# Minibinder substitutions against a VOC domain-containing protein

The target is a VOC domain-containing protein.

Target sequence: MIQVLTVTFDCADPYGLAEWWSRATGWPLVDSEPGDDAVQLDPPPDRPHQPPLLFLRVPEGKTAKNRVHLDVVPTDGRTRDEEVDRLIALGAKPYEDHRRPDGSGWMVLLDPEGNEFCVCRSPAERAAAEPAS

Starting minibinder: SEEEIEALIRLLKKMILSLAKYIRRNGADPSADKAAVEKAREMRVFVMQLHHKYRIELFEVMKRNQ

Predicted complex (target, then binder):
């Protein structure tokens, strides 16, 4: 059996990308300086099983869509759509809108370096859309 | 104590980042000491595992202190 120890982002600007993900997650960006070749965001102490995000400078750029992406959910009472709006205001770009009129689906955003990630309904939203027909 | 575990986690993170920087700087350099780079790769994995271990320990201590 294996464990996901770290999620690593190869990137052009580790500090800048980590700063954006710090704002997106609320995870503190500490002990890092602009221009650092490696930056790590640790989850807060009450989420020990979430892997750190590690950002490493590489010379190559992104040339095609990623074949792995993160799925994220709101954690602080926001709806999926409120979180999508917040992330766009922080600098994410809309990429593909897969939301449906019944509230199901997800929104694909790009982070500042063009990495795809999906914003999904919160558990509260999913429960409120109960399948009781 | 929670404070001691938190300090250890911060130290381990600094070691991870220092090793990552060394490996990147020297891993593609044909003049670099390849054995030292390989040892640094092994050390980085070990320190990452310790960092994870102590993040779990911090959570367990926090739960006991509730």

Every structure here is a computed model, and every gain, loss or tie is a prediction rather than a measurement.

## Helix 2 and the target's proline-rich loop

The first mutant, R55E with F59L, comes out behind the starting design in the prediction. In the starting binder, Arg55 lies against the target's Pro43, Pro48 and Pro52 and hydrogen bonds to the loop's backbone, while Phe59 rests on target Asp46 and Pro48. Glutamate cannot donate those bonds, a plausible cost, but the mutant is not placed reliably enough to show its contacts.

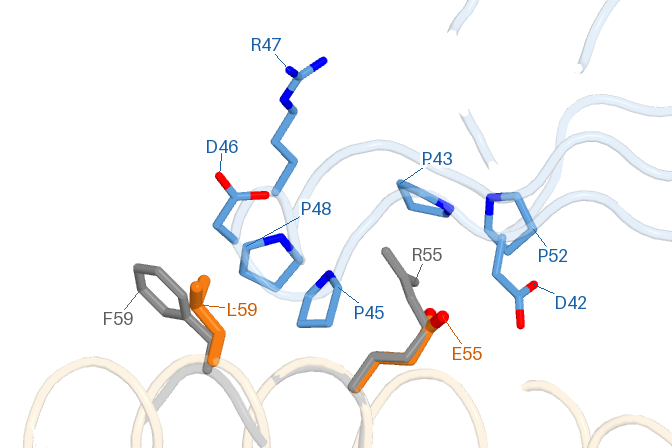
R55E and F59L overlaid on the earlier design's pose near target Pro43, Asp46, Pro48 and Pro52, with old side chains gray, new ones orange and target residues blue. The close-ups each come from a single predicted structure, whose polar contacts are dashed; only those that persist from model to model count as bonds in the text.

Pairing M48K with F59L leaves the prediction about level. Binder Lys48 touches target Leu5 as methionine did, and Leu59 keeps target Pro48 while giving up Asp46. Since leucine is tolerated here, R55E is the likelier cause of the previous setback.

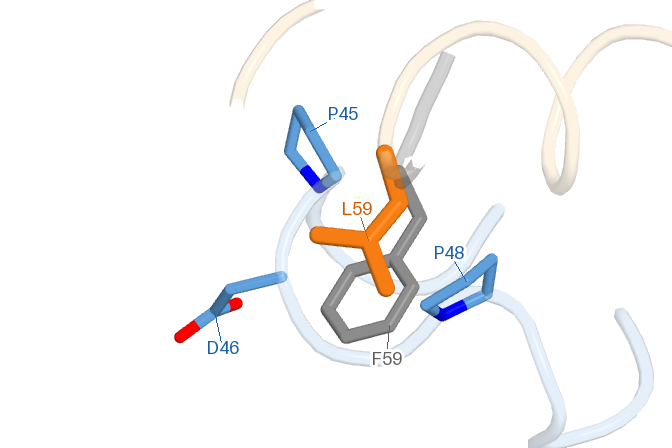
F59L beside target Pro45, Asp46 and Pro48.

I16S with H51I comes out behind. On the binder, Ile16 only grazes target Gln40, while His51 makes a hydrogen bond to target Asp42 that isoleucine cannot. Serine could also weaken helix 1, but with no trustworthy pose the two effects cannot be separated.

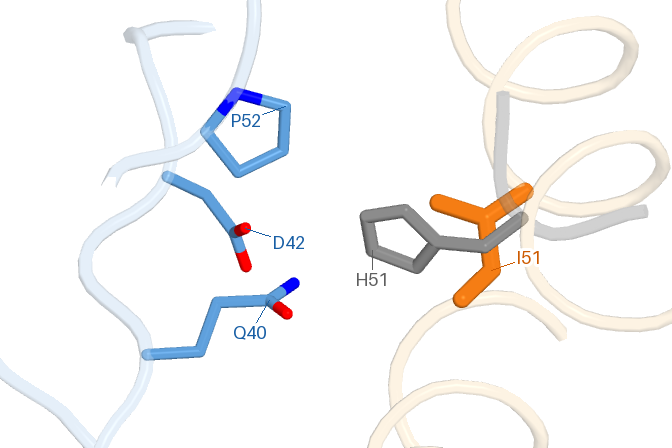
H51I with target Gln40, Asp42 and Pro52.

## Around the edges of both helices

K21R makes little difference to the prediction. Lys21, on binder helix 1, has no lasting target contact, whereas arginine reaches target Asp36. The resulting salt bridge may be too exposed to water to add much.

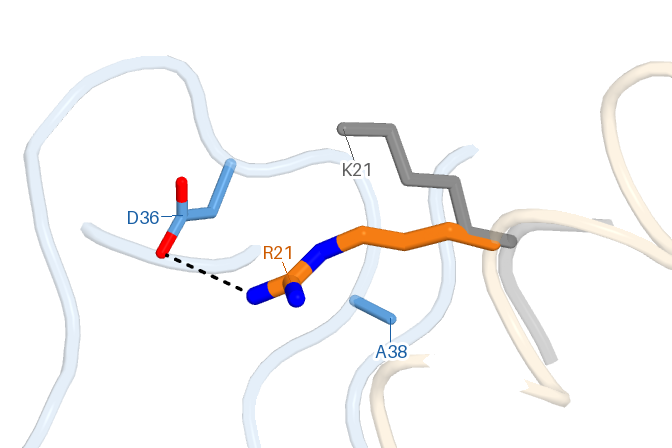
K21R near target Asp36 and Ala38.

F59Y also ties with the running best, still the starting design. Tyrosine covers target Asp46 and Pro48 just as phenylalanine does, so its hydroxyl seems to add little. Elsewhere, binder Arg55 gains a hydrogen bond to the backbone of target Arg47, and binder His52 stops packing against target Gln3.

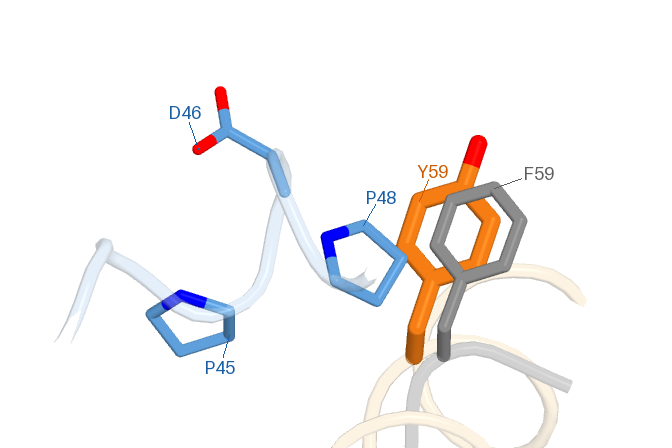
F59Y alongside target Pro45, Asp46 and Pro48.

With Q49L and I56A, the mutant falls behind in the prediction. Binder Gln49 only brushes target Leu5, but binder Ile56 sits against target Pro48 and His49. Alanine would offer that loop much less nonpolar surface, though the pose is too uncertain to confirm this or to clear Q49L.

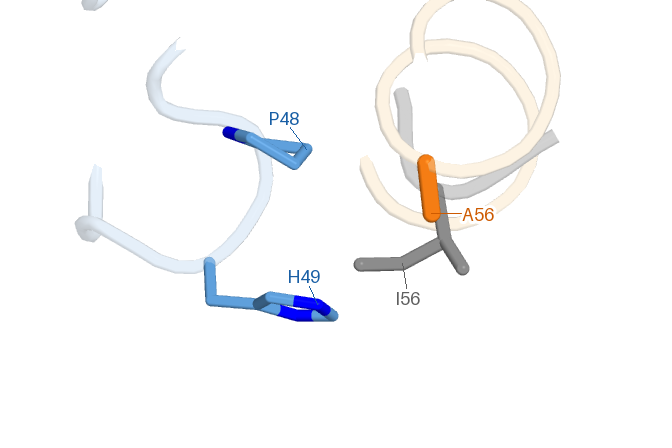
I56A facing target Pro48 and His49.

E38S comes out even. Neither glutamate nor serine at this helix 2 position holds a contact with the target. Binder Lys13 gains a salt bridge to target Asp42 and binder Gln49 settles against target Leu5, without moving the result.

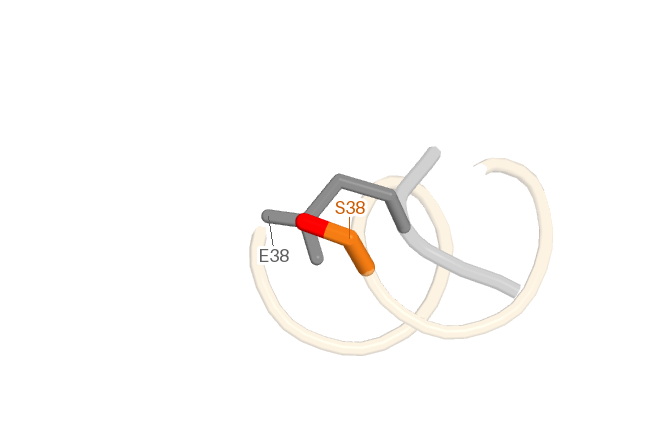
E38S, with no target residue near enough to draw.

## The target's N-terminal segment and acidic loop

K21R together with H52F comes out ahead in the prediction and becomes the running best. Binder Arg21 again pairs with target Asp36. Binder Phe52 keeps histidine's packing against target Gln3 but loses the hydrogen bond to it and the contact with Leu5. Because K21R alone is neutral, the gain probably comes from H52F or the combination, perhaps because a nonpolar ring is easier to bury.

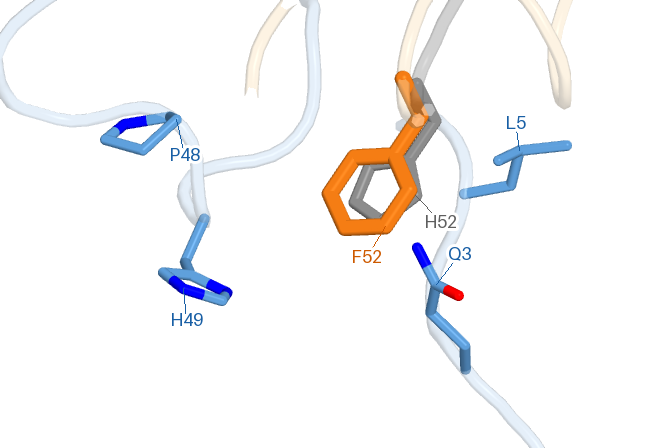
H52F among target Gln3, Leu5, Pro48 and His49.

R21E with R24A neither gains nor loses much. Binder position 21 gives up its salt bridge to target Asp36, and Ala24 drops arginine's salt bridge to target Asp37 and hydrogen bond to the Arg57 backbone. However, binder Arg24 also puts a positive charge beside target Arg57, and relieving that repulsion may offset the losses.

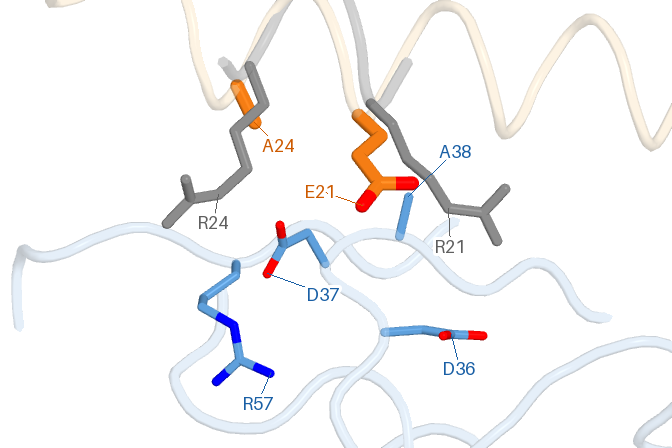
R21E and R24A with target Asp36, Asp37, Ala38 and Arg57.

The prediction puts M48Q with Q49M ahead, and both substitutions are carried forward. Binder Gln48 stays against target Leu5 and adds hydrogen bonds to target Thr6 and Gln40, while binder Met49 packs against the Leu5 that glutamine only skimmed. The exchange appears to match polar with polar and nonpolar with nonpolar, though neither half is tested alone. It succeeds despite losing the binder's Arg21 and His51 links to target Asp36 and Asp42.

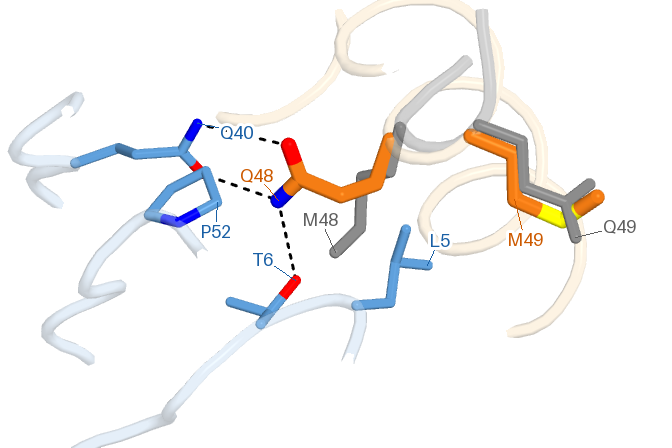
M48Q and Q49M next to target Leu5, Thr6, Gln40 and Pro52.

Q48H comes out behind the new running best. Histidine touches target Leu5 and Thr6 but makes neither of glutamine's hydrogen bonds, and binder Arg24 separates from target Asp37. The flexible amide probably fits the target's Thr6 and Gln40 better than a rigid ring does.

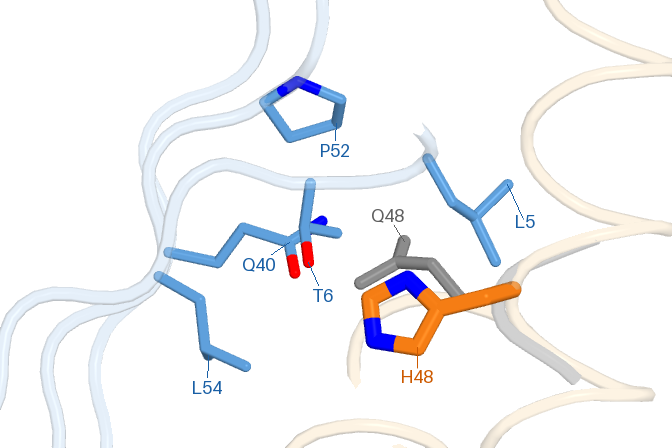
Q48H near target Leu5, Thr6, Gln40, Pro52 and Leu54.

For M49F, the prediction is essentially unchanged. Phenylalanine meets target Leu5 as methionine does, and binder Arg21 regains its salt bridge to target Asp36. Either nonpolar side chain seems adequate, and Met49 stays.

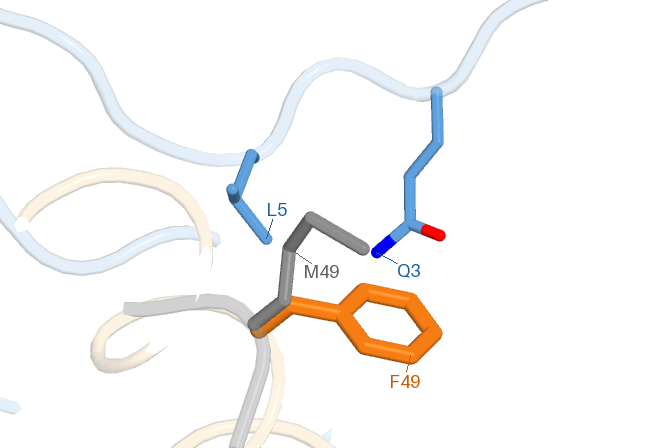
M49F beside target Gln3 and Leu5.

## Helix 1 along the target's strands

K13F with L17T finishes level with the running best. Binder Phe13 loses lysine's hydrogen bond to the target Gln40 backbone and its salt bridge to Asp42, but spreads across target Val30, Gln40 and Asp42. The smaller Thr17 gives up leucine's hold on target Ala38 and Val39. Added packing at one position may compensate for losses at the other.

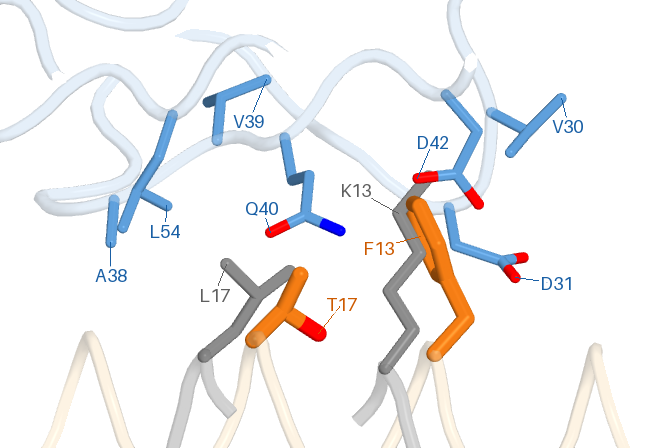
K13F and L17T with target Val30, Ala38, Val39, Gln40 and Asp42.

R24Q comes out ahead in the prediction and joins the running best. Binder Gln24 forfeits the salt bridge to target Asp37, but packs against target Leu56 and hydrogen bonds to the Arg57 backbone with no clash of charges. Binder Arg21 also engages target Asp36 and the Asp31 backbone. A neutral hydrogen-bonding side chain seems well suited to a spot flanked by opposite charges.

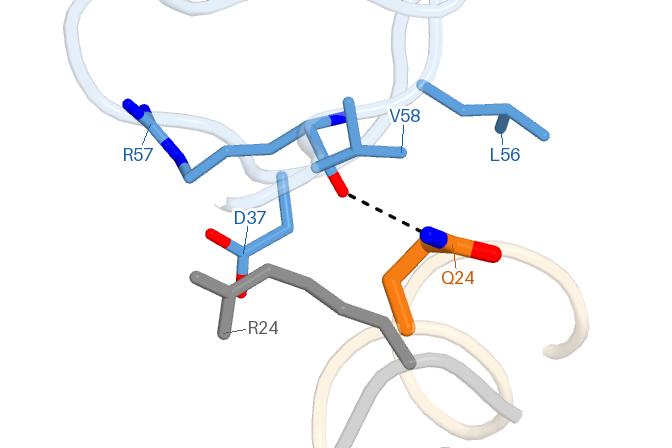
R24Q among target Asp37, Leu56, Arg57 and Val58.

L17R with M49R lands far behind. Binder Arg17 trades leucine's packing on target Val39 and Gln40 for contacts with Asp31 and Asp36, while binder Arg21 loses its backbone bond and packing in that same loop. Binder Arg49 still touches target Leu5, now setting a charge against a nonpolar side chain. Competition between Arg17 and Arg21, poor burial of charge, or both could be responsible.

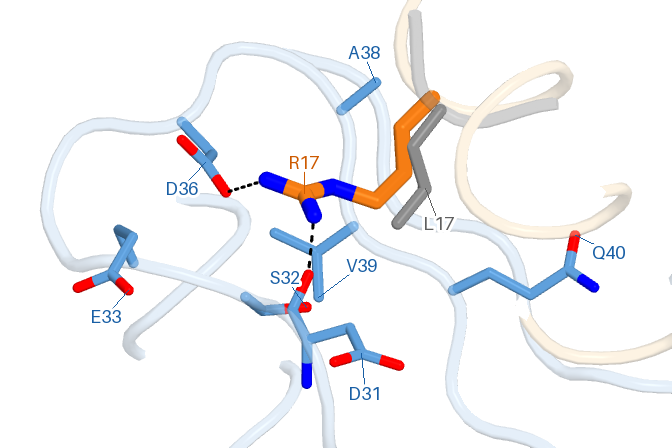
L17R near target Asp31, Asp36, Val39 and Gln40.

## Positions on both helices

F46R moves ahead in the prediction and is kept. Neither side chain at this helix 2 position touches the target consistently, so contacts do not explain the gain. Arginine may suit an exposed position or this acidic target better, but that is conjecture.

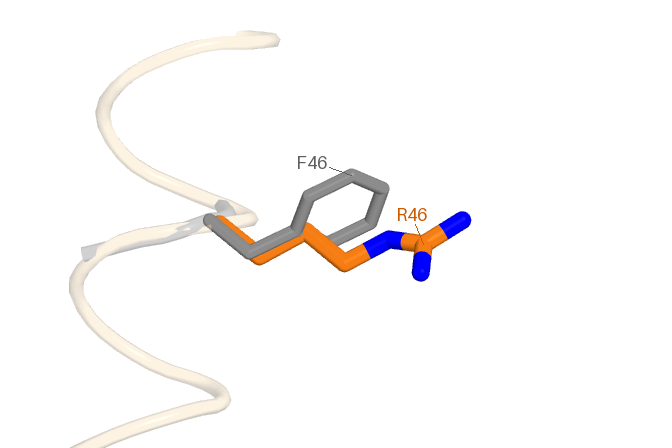
F46R, with no target residue within drawing range.

Q24F with F52S comes out far behind. Binder Phe24 lies against target Asp37 and Arg57 but cannot make glutamine's backbone hydrogen bond, and binder Ser52 scarcely reaches target Gln3 and Leu5. Binder Arg21 also loses its bonds to the target backbone. Both helices seem to loosen their grip, and neither substitution can be singled out.

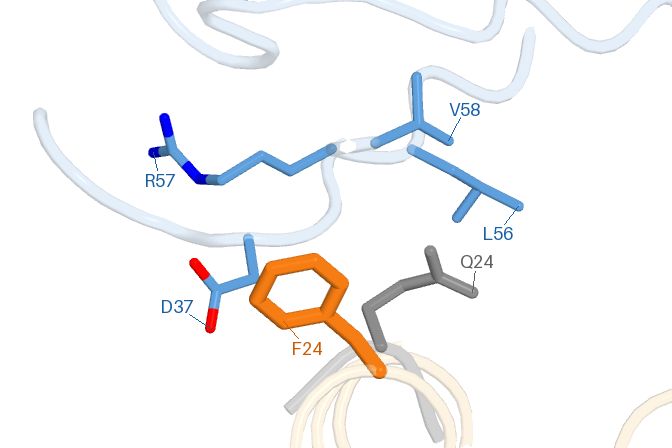
Q24F with target Asp37, Leu56, Arg57 and Val58.

R21E with R55Y also trails far behind in the prediction. Binder Glu21 replaces arginine's salt bridge to target Asp36 with repulsion and loses the hydrogen bonds to the Asp31 and Ala38 backbone. Binder Tyr55 packs broadly along the target's proline-rich loop, but its backbone bond goes to Pro43 rather than Pro48, and it leaves Pro52. R21E was tolerated earlier alongside R24A, so the cost may lie in R55Y or in the larger role Arg21 has since acquired.

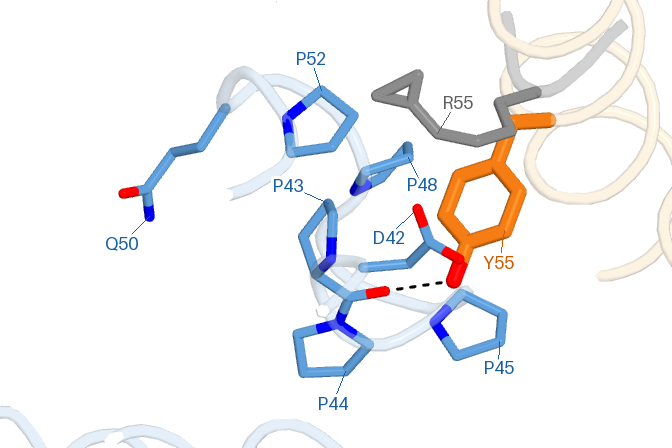
R55Y beside target Asp42, Pro43, Pro45, Pro48 and Pro52.

## What this target wants from a binder

The best design overall carries K21R, R24Q, F46R, M48Q, Q49M and H52F. It comes out far ahead of the starting design in the prediction, with a confidently modelled interface.

Final minibinder: SEEEIEALIRLLKKMILSLARYIQRNGADPSADKAAVEKAREMRVRVQMLHFKYRIELFEVMKRNQ

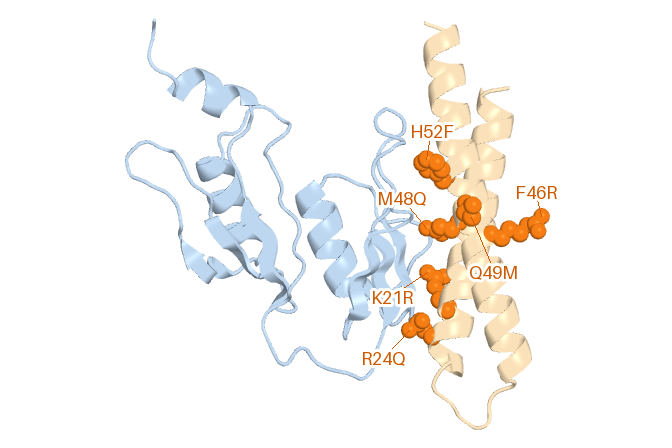
The whole final complex, with the target pale blue, the binder pale orange and side chains that differ from the start as orange spheres.

On binder helix 1, the predictions favor positive residues facing the target's aspartates: Lys13 at Asp42, Lys14 at Asp31, Arg21 at Asp36 and Arg25 at Asp37. Individual salt bridges seem to count for little, and Lys14 and Arg25 are never varied. Binder Leu17 provides nonpolar contact with target Val39, while position 24 does best with neutral glutamine bonded to the target's Arg57 backbone.

On helix 2, they favor glutamine at binder position 48, facing target Thr6 and Gln40, with methionine or phenylalanine at 49 against target Leu5 and phenylalanine at 52 against target Gln3. The target's proline-rich loop is held by binder Arg55, which both packs and hydrogen bonds, and by the nonpolar Ile56, Phe59 and Met62. Binder position 59 also accepts leucine or tyrosine, and arginine is preferred at 46 without any steady contact.

The clearest substitution to avoid is histidine at binder position 48. The other warnings come from paired substitutions and are less certain: replacing Arg55 or His51, shrinking 52 or 56, placing phenylalanine at 24, putting arginine at 17 and 49, and setting glutamate at 21 against target Asp36.